# Tuning a nanobody against a DUF4160 protein

The target is a DUF4160 domain-containing protein from Atopobiaceae.

Target sequence: MPKILVFGTFVLYFWAGENNEPIHVHVGVRRPADGDAKFWLTRDGGCIVARPGGLSKSDLRDIQRFIVQNHTYIVSKWVEFYEGIEPRFYQ

Starting nanobody, numbered sequentially along the chain: QVQLQESGGGLVQPGGSLRLSCAASGSISSLYLMGWYRQAPGKQREPVAISGDPSPPYYAEPVKGRFTISRDNAQNKVYLQMNSLKPEDTAVYYCWLLQLDSSSSSWGQGTQVTVSS

The two are predicted to dock like this:
């Protein structure tokens, strides 16, 4: 599970074996865990909460803002992580 | 195969500016990202800037406000305008291209940027 970015106590990462899903990122507190928050990235540079993962609404908004600011980087890391698989966006 | 050719590196004083250029040629898919990585002696290669479309460009924190990436899609070129250069910007700068539909990346040979008085 590569950590791709850190935002305060939050860790953004990919989960192995999700290569047939739209581009997304998991977000855990300090370390990856089952049930962590999940965000889909959209083609237009945004993101959508797929699973809140027990995070507050304010934390989810802060994380979404951070993901949007780093959208291009996250896409680049997804494509590199799932080499050989054409990526697609949720929307 | 994609070939990348960088140009524009050199020696410059602190506070100075340089403009890097990179041209991509070969079999390039219709969907790709282009950008710049750098590697200083003894350090890992790190991203500097990645052009986005329609998303905003990505900039590494140390270069925000000083570097600007731009892209000429018609000619498959990417440029990096580097202003207010500091000694810590000294590195080999590599052009990078990622083909989204094949998930393959290509690297240039690198161009040296040296910032010193």
């Amino acid at each position: 599970m590569p950590k791709i970015l850190v935002f305060g106590t939050f860790v953004l990462y990919f989960w192995a074996g999700e290569n047939n899903e739209p581009i997304h990122v998991h977000v855990g507190v300090r370390r990856p865990a089952d049930g962590d928050a999940k965000f889909w990235l959209t083609r237009d540079g945004g993101c959508i909460v797929a699973r809140p993962g027990g995070l507050s609404k304010s934390d989810l908004r802060d994380i979404q803002r951070f993901i949007v600011q780093n959208h291009t980087y996250i896409v680049s890391k997804w494509v590199e992580f799932y080499e050989g698989i054409e990526p697609r966006f949720y929307q | 195969q994609v070939q990348l050719q960088e140009s524009g590196g050199g020696l410059v004083q602190p506070g100075g500016s340089l403009r890097l250029s990179c041209a991509a040629s070969g079999s390039i898919s219709s969907l790709y990202l282009m950008g710049w990585y750098r590697q200083a002696p003894g350090k890992q290669r790190e991203p500097v800037a990645i052009s986005g479309d329609p998303s905003p460009p990505y900039y590494a924190e140390p270069v925000k406000g000083r570097f600007t990436i731009s892209r000429d899609n018609a000619q498959n070129k990417v440029y990096l305008q580097m202003n207010s250069l500091k000694p810590e910007d000294t590195a080999v700068y590599y052009c990078w291209l990622l083909q989204l539909d094949s998930s393959s990346s290509s690297w240039g040979q690198g161009t040296q940027v040296t910032v010193s008085s």

All structures here were generated by a model, and the effects on binding were predicted by scoring those interfaces, with nothing measured.

## Mutant 1

The first mutant changed the nanobody's Asp53 to Gly in CDR2, and Ser102 to Ala and Ser103 to Val in CDR3. Asp53 had no steady partner and Ser102 only brushed target Gly84, while Ser103 packed against target Glu83 and hydrogen-bonded to the backbone of Ile85.

The combination was predicted to be very harmful, and no reliable pose emerged. Valine has no hydroxyl to offer a backbone, which may have contributed. The starting design remained the current lead.

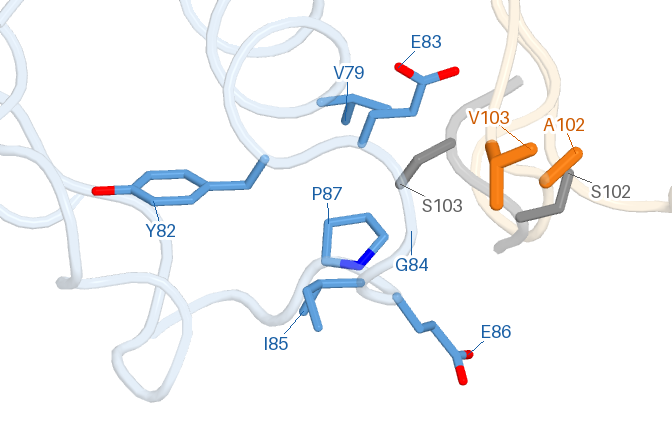
Ser103 to Val and Ser102 to Ala near target Glu83, Gly84 and Ile85, with old side chains in gray, new ones in orange and target residues in blue. Dashes in these pictures mark polar contacts in a single prediction; the description keeps to bonds found in a majority of the models.

## Mutant 2

Next came Gly52 to Glu, Pro56 to Tyr, Leu100 to Tyr and Ser103 to Ile. On the target, Gly52 grazed Thr72, Pro56 made a backbone hydrogen bond to that threonine, Leu100 rested on Val79 and Ser103 held the Ile85 backbone.

Predicted affinity decreased sharply, and the model could not place the nanobody with confidence. Replacing both a flexible glycine and a rigid proline might have reshaped CDR2.

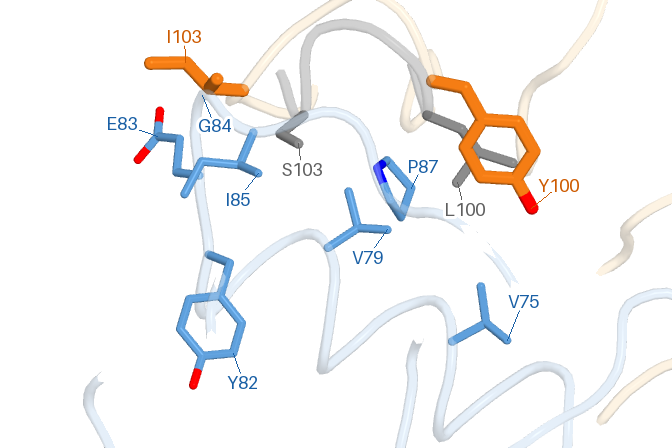
Ser103 to Ile and Leu100 to Tyr near target Val79, Glu83 and Ile85.

## Mutant 3

This mutant combined Tyr58 to His, Asp101 to Lys, Ser102 to Val and Ser103 to Met. Tyr58 had packed against target Tyr73 and Asp101 against target Glu86, while the serines lay along the target's Glu83 to Ile85 stretch.

It ranked far lower, without a dependable pose. Lysine near a glutamate looks attractive on paper, but any benefit may have been outweighed by the smaller ring at 58 or the lost hydroxyl at 103.

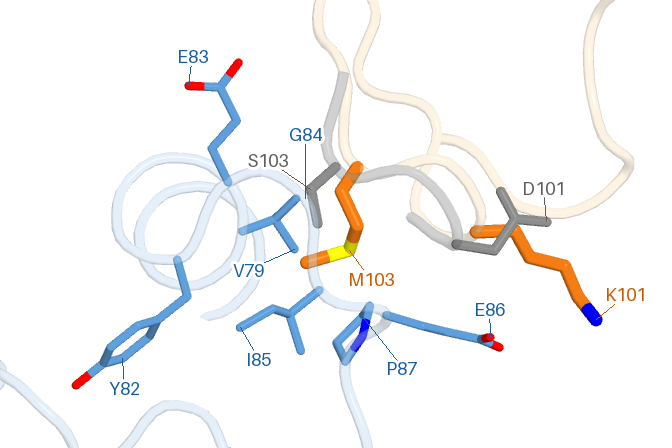
Ser103 to Met and Asp101 to Lys near target Glu83, Ile85 and Glu86.

## Mutant 4

The mutations were Leu33 to Tyr in CDR1, Pro54 to Arg, Tyr58 to Phe and Asp101 to Glu. The old residues had packed against target Ser76, Asp44, Tyr73 and Glu86, respectively.

Predicted affinity increased, and this mutant became the current lead, carrying all four mutations forward. Tyr33 now lay against target Thr72 and Val75, and Phe58 kept the Tyr73 contact, suggesting that the old hydroxyl was dispensable.

Other changes looked less appealing. Arg54 packed against target Arg43 despite their like charges, Glu101 only skimmed target Glu86 and Pro87, and the nanobody's Leu100 loosened its hold on Val79. The broader surface of Tyr33 is a plausible source of the gain, though it was not tested alone.

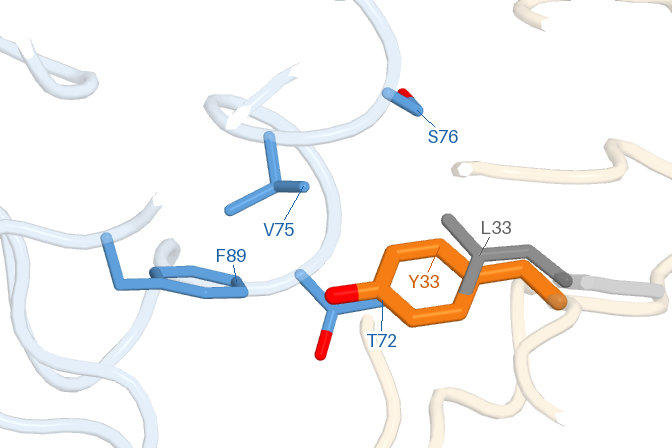
Leu33 to Tyr beside target Thr72, Val75 and Ser76.

## Mutant 5

Tyr33 to Thr, Arg54 to Lys, Ser55 to Met and Phe58 to Ile were tried together. Tyr33 had covered target Thr72 and Val75, Arg54 had adjoined target Arg43, Ser55 had hydrogen-bonded to target His71, and Phe58 had met target Tyr73.

By the score, this mutant was far inferior to the current lead, and its placement was uncertain. Removing two rings probably gave up useful packing against the target's helical surface.

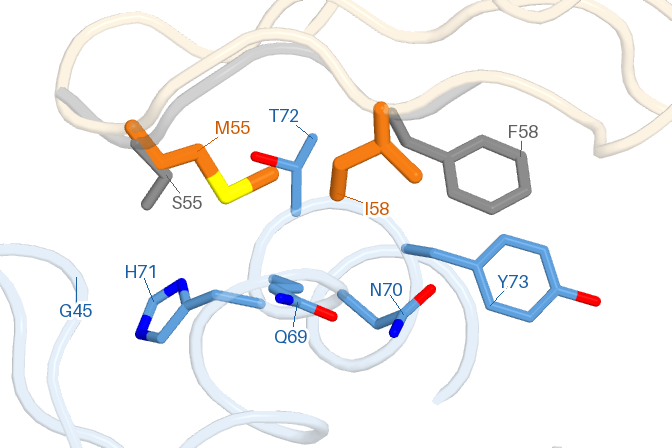
Ser55 to Met and Phe58 to Ile near target His71, Thr72 and Tyr73.

## Mutant 6

This set comprised Leu31 to Phe, Gly52 to Glu, Ser55 to Lys and Glu101 to Ala. Ser55 had bonded to target His71. The others had only light contacts with the target: Leu31 with Arg43, Gly52 with Thr72, and Glu101 with Glu86 and Pro87.

The mutant ranked lower and was set aside. It adopted a different pose, in which Phe31 packed against target Asp44, Lys55 hydrogen-bonded to the target's Val68 backbone, and the Ala101 backbone bonded to target Arg43. Glu52 still hardly reached Thr72. These new contacts do not by themselves explain the decline.

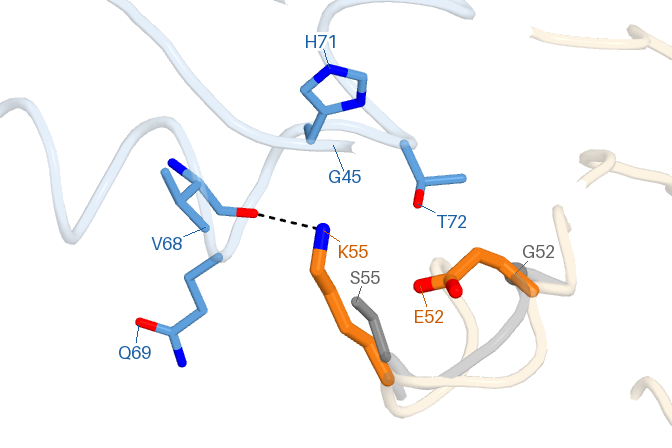
Ser55 to Lys and Gly52 to Glu near target Val68, His71 and Thr72.

## Mutant 7

Here the changes were Tyr33 to Ile, Asp53 to Ser and Phe58 to Trp. Tyr33 had leaned on target Thr72 and Val75, and Phe58 on target Tyr73, while Asp53 had no regular contact.

A large decrease in predicted affinity followed, with no convincing pose. Branched isoleucine may have been a poor substitute for a flat ring, but the effect of Trp58 could not be separated from it.

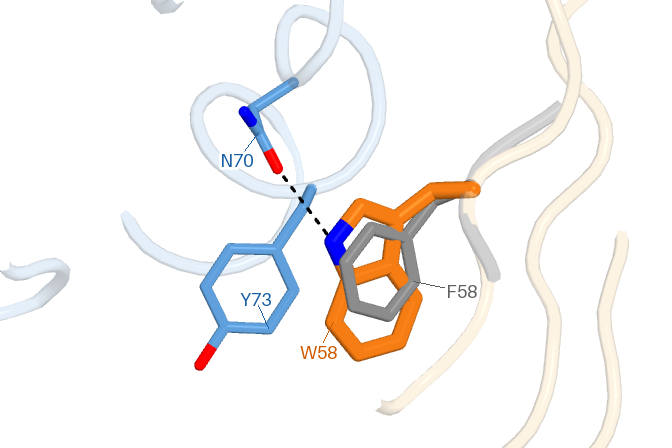
Phe58 to Trp beside target Asn70 and Tyr73.

## Mutant 8

This mutant carried Leu31 to Glu, Tyr33 to Asn, Gly52 to Leu and Ser55 to Gly. Leu31 and Gly52 had lightly touched target Arg43 and Thr72. Tyr33 had packed on target Thr72 and Val75, and Ser55 had bonded to target His71.

These mutations were predicted to be strongly harmful, leaving the binding mode unresolved. Small, polar asparagine would be expected to cover Val75 poorly, and glycine has no side chain to offer His71.

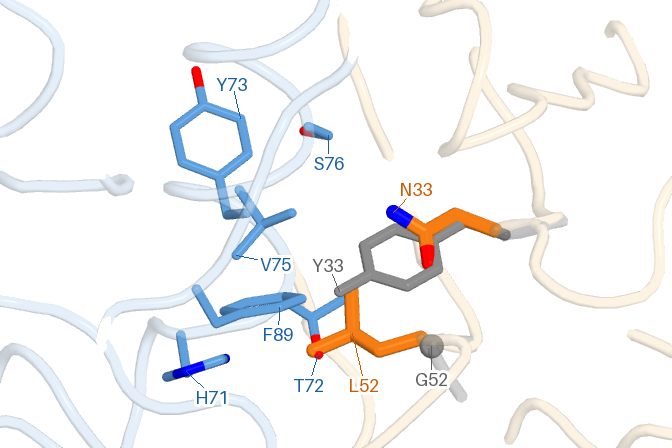
Tyr33 to Asn and Gly52 to Leu near target Thr72, Val75 and Ser76.

## Mutant 9

Ser55 to Gly was joined by Leu98 to Arg and Leu100 to Phe. Ser55 had partnered target His71, Leu98 had packed against target Ser76 and Val79, and Leu100 had skimmed target Val75, Val79 and Pro87.

The result ranked far below the current lead, with no trustworthy pose. Putting a charge against the nonpolar Val79 is one possible cost.

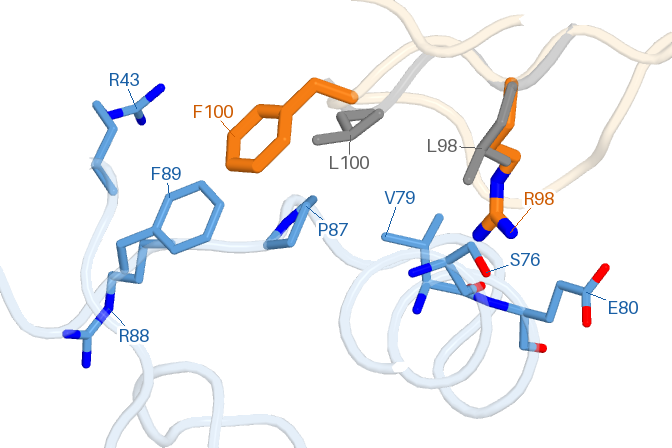
Leu100 to Phe and Leu98 to Arg near target Ser76, Val79 and Pro87.

## Mutant 10

The next mutations were Tyr33 to Trp, Arg54 to Trp, Phe58 to Leu and Leu100 to Tyr. On the target, Tyr33 had contacted Thr72 and Val75, Arg54 had met Arg43, Phe58 had met Tyr73, and Leu100 had sat loosely near Val79.

Predicted affinity decreased steeply, and the model settled on no clear arrangement. Three bulkier side chains may have crowded the interface while position 58 lost its ring.

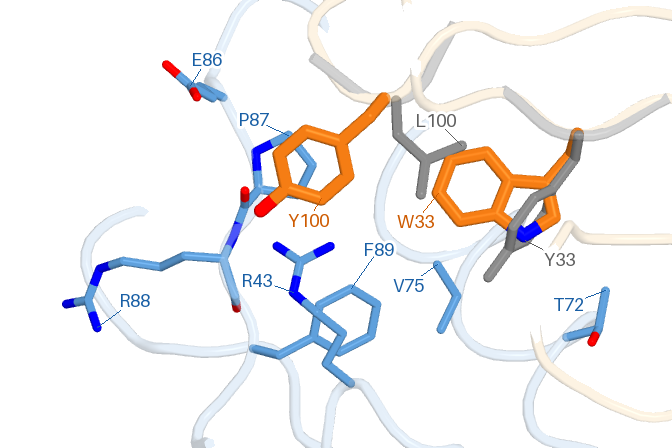
Tyr33 to Trp and Leu100 to Tyr near target Thr72, Val75 and Pro87.

## Mutant 11

This mutant brought together Tyr33 to Ala, Ser55 to Asp, Leu98 to Phe and Ser103 to Thr. Tyr33 and Leu98 had packed along the target helix bearing Val75 and Val79, while the serines had bonded to target His71 and Ile85.

It was much inferior by the score and lacked a credible pose. Threonine preserved a hydroxyl at 103, but alanine at 33 probably sacrificed considerable packing.

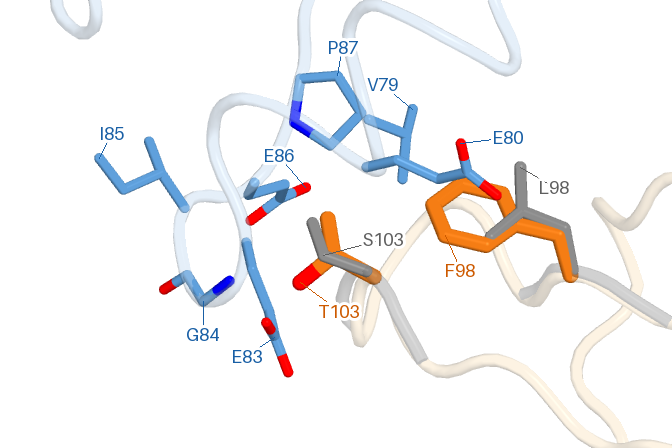
Ser103 to Thr and Leu98 to Phe near target Val79, Glu80 and Ile85.

## Mutant 12

The changes were Pro56 to Thr, Glu101 to Thr and Ser103 to Trp. Pro56 had bonded through its backbone to target Thr72, Glu101 had grazed target Glu86 and Pro87, and Ser103 had tucked against target Glu83 and Ile85.

The trio was predicted to be very harmful, and docking became uncertain. Tryptophan may not have fitted the serine's space, and losing proline could have loosened CDR2.

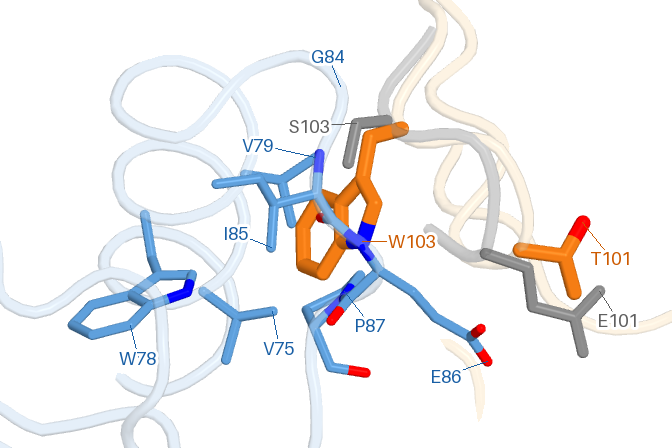
Ser103 to Trp and Glu101 to Thr near target Ile85, Glu86 and Pro87.

## Mutant 13

Phe58 to Asn, Leu98 to Gln, Leu100 to Asn and Ser103 to Asp made up this mutant. Phe58 had packed on target Tyr73, Leu98 on target Ser76 and Val79, and Ser103 on target Glu83. Leu100 had only fringe contacts.

It ranked much lower, with no reliable placement. Three nonpolar side chains had turned polar, and an acid had been introduced near Glu83, either of which could have been costly.

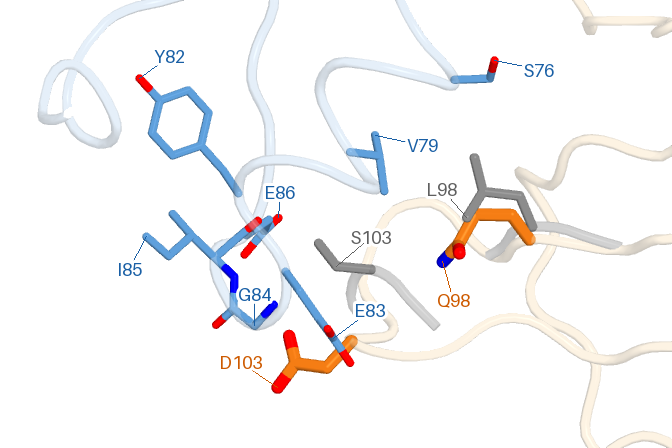
Ser103 to Asp and Leu98 to Gln near target Ser76, Val79 and Glu83.

## Mutant 14

This round tested Gly52 to Asp, Arg54 to Thr, Phe58 to Trp and Ser103 to Asn. On the target, Gly52 had brushed Thr72, Arg54 had pressed against Arg43, Phe58 had contacted Tyr73, and Ser103 had bonded to the Ile85 backbone.

Predicted affinity decreased greatly, and no pose stood out. Removing the like-charge pairing at 54 was not enough in this combination, and the contacts point to no single cause.

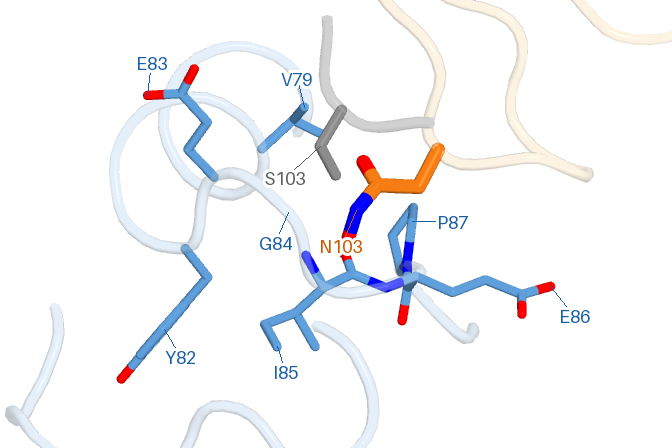
Ser103 to Asn beside target Glu83, Gly84 and Ile85.

## Mutant 15

The mutations were Tyr33 to Arg, Ser55 to Thr and Leu100 to Tyr. Tyr33 had lain on target Thr72 and Val75, Ser55 had bonded to target His71, and Leu100 had been a loose neighbor of target Val79.

The score judged this mutant far inferior, and its pose was doubtful. Serine to threonine is a modest step, so suspicion falls more on the charge at 33 or the bulk at 100.

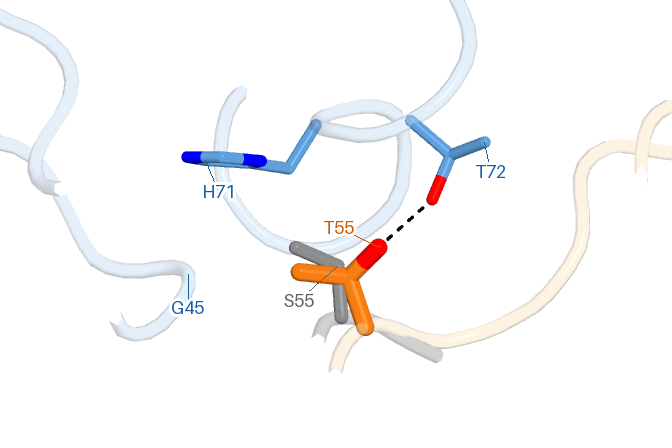
Ser55 to Thr beside target His71 and Thr72.

## Mutant 16

Leu31 to Trp, Tyr33 to Arg, Gly52 to Asn and Ser103 to Ala came next. Leu31 and Gly52 had made glancing contact with target Arg43 and Thr72. Tyr33 had covered target Thr72 and Val75, and Ser103 had bonded to target Ile85.

This set was predicted to be severely harmful, with no well-defined complex. Arginine may again have been a poor match for Val75, and alanine could not supply a side-chain hydrogen bond.

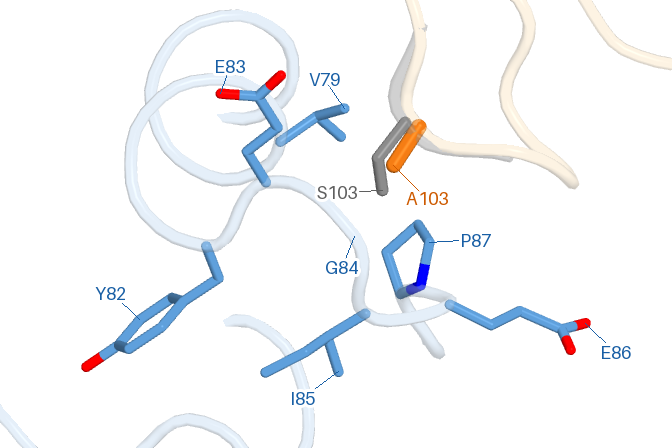
Ser103 to Ala beside target Glu83, Gly84 and Ile85.

## Mutant 17

This mutant paired Tyr33 to His and Arg54 to Phe with Phe58 to Tyr and Ser103 to Gly. The outgoing residues had touched the target at Thr72 and Val75, at Arg43, at Tyr73, and at Glu83 and Ile85, respectively.

It ranked far lower and could not be placed reliably. The starting design had accommodated Tyr58, so the other mutations, including the smaller, more polar ring at 33, seem likelier causes.

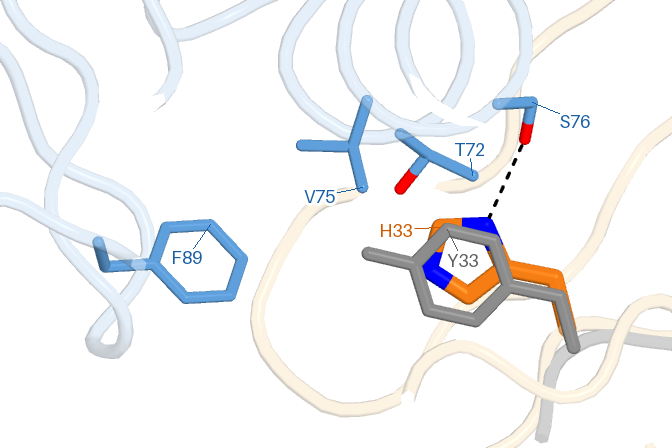
Tyr33 to His beside target Thr72, Val75 and Ser76.

## Mutant 18

The changes were Tyr33 to Phe, Ser55 to Tyr and Phe58 to Trp. Tyr33 had packed against target Thr72 and Val75, Ser55 had packed on and bonded to target His71, and Phe58 had rested on target Tyr73.

Predicted affinity increased greatly, and the mutant became the current lead with all three mutations. The pose shifted. Phe33 now packed against target Val75 and Ser76, while Tyr55 left His71 to cover target Thr72, Val75 and Phe89. Trp58 lay across target Asn70, Thr72 and Tyr73 and hydrogen-bonded to Asn70, as its ring NH allows and phenylalanine's side chain does not.

Unchanged nanobody residues found new partners too. Tyr32 packed on target Val79, framework Tyr37 bonded to target Lys77, and Ile50 moved from target Thr72 to Ser76. Arg54 left target Arg43 and formed a salt bridge with Glu86.

Wider aromatic coverage and better charge pairing probably both helped. Trp58 had also appeared in mutants 7 and 14, so any benefit from it seems to depend on its companions.

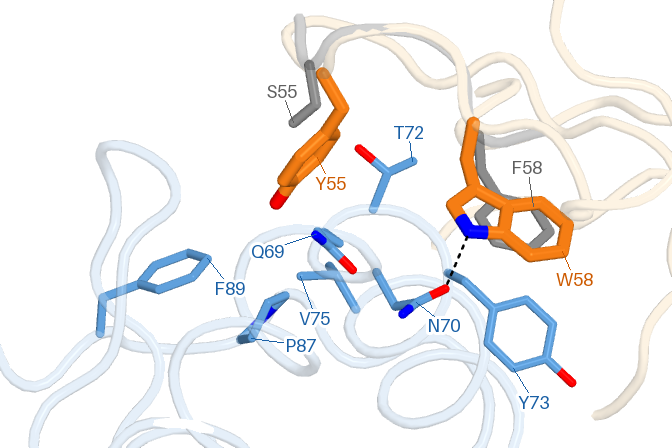
Ser55 to Tyr and Phe58 to Trp near target Asn70, Thr72, Tyr73, Val75 and Phe89.

## Mutant 19

This mutant introduced Tyr32 to Val, Arg54 to Asn, Trp58 to Leu and Trp96 to Arg. Tyr32 had packed on target Val79, and Arg54 had paired with target Glu86. Trp58 had spanned target Asn70, Thr72 and Tyr73, and Trp96 had packed on and bonded to target Glu80.

The mutant was far inferior by the score, with no dependable pose, and was not kept. Arginine might have paired with Glu80, but that probably could not repay the loss of three aromatic side chains and a salt bridge.

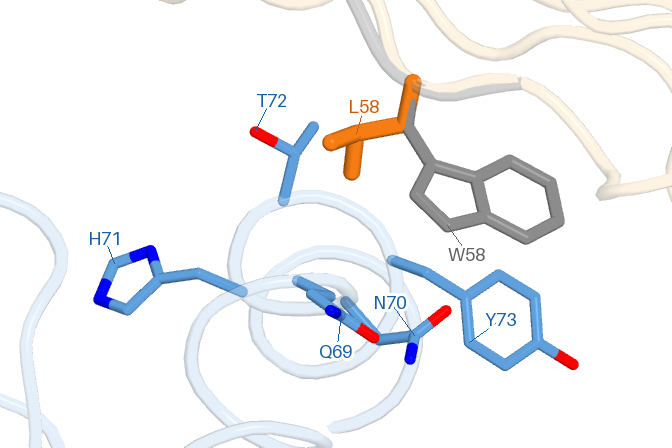
Trp58 to Leu beside target Asn70, Thr72 and Tyr73.

## The final design

Mutant 18 was the best overall, ranking far higher than the start with a confidently predicted interface. Its net mutations were Leu33 to Phe, Pro54 to Arg, Ser55 to Tyr, Tyr58 to Trp and Asp101 to Glu.

Final sequence: QVQLQESGGGLVQPGGSLRLSCAASGSISSLYFMGWYRQAPGKQREPVAISGDRYPPWYAEPVKGRFTISRDNAQNKVYLQMNSLKPEDTAVYYCWLLQLESSSSSWGQGTQVTVSS

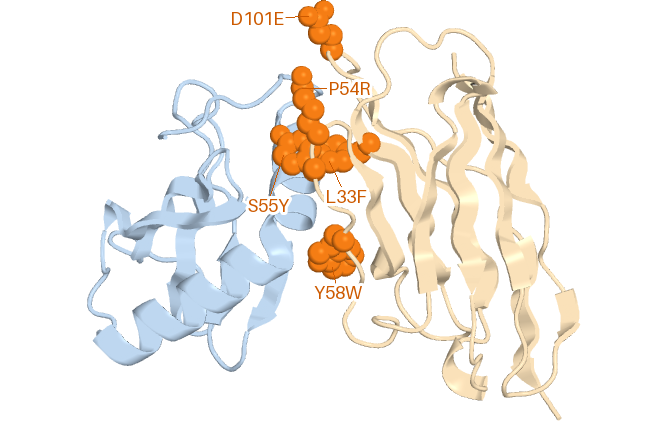
The final complex, with the target in pale blue, the nanobody in pale orange and side chains that differ from the start as orange spheres.

## What this target wants

The predictions favored broad aromatic packing along the target's helical surface from Asn70 to Glu80. On the nanobody, that meant Phe33 against Val75 and Ser76, Tyr55 against Thr72, Val75 and Phe89, and Trp58 against Tyr73 with a hydrogen bond to Asn70. Tyr32 and Leu98 covered target Val79, while Pro47 and Ile50 added nonpolar contact with target Tyr73.

Around this core, the models favored matched polar partners. The nanobody's Arg54 supplied a positive charge for target Glu86, Trp96 and Ser105 hydrogen-bonded to target Glu80, and Tyr37 bonded to target Lys77. Other bonds used the nanobody's backbone: Pro56 to target Thr72, and Glu101 and Ser102 to the backbone of target Gly84. There, loop shape may matter more than side-chain identity.

The predictions disfavored combinations with small, branched or charged replacements at 33, nonaromatic residues at 58, or polar residues at 98. Bulk alone was no recipe, since mutants with Trp33 or a ring at 100 also ranked far lower. So did every mutant that replaced Gly52, Pro56 or Ser103, apart from a milder drop for mutant 6. Because mutations always came in groups, these are preferences among combinations, and no single substitution was shown to be responsible.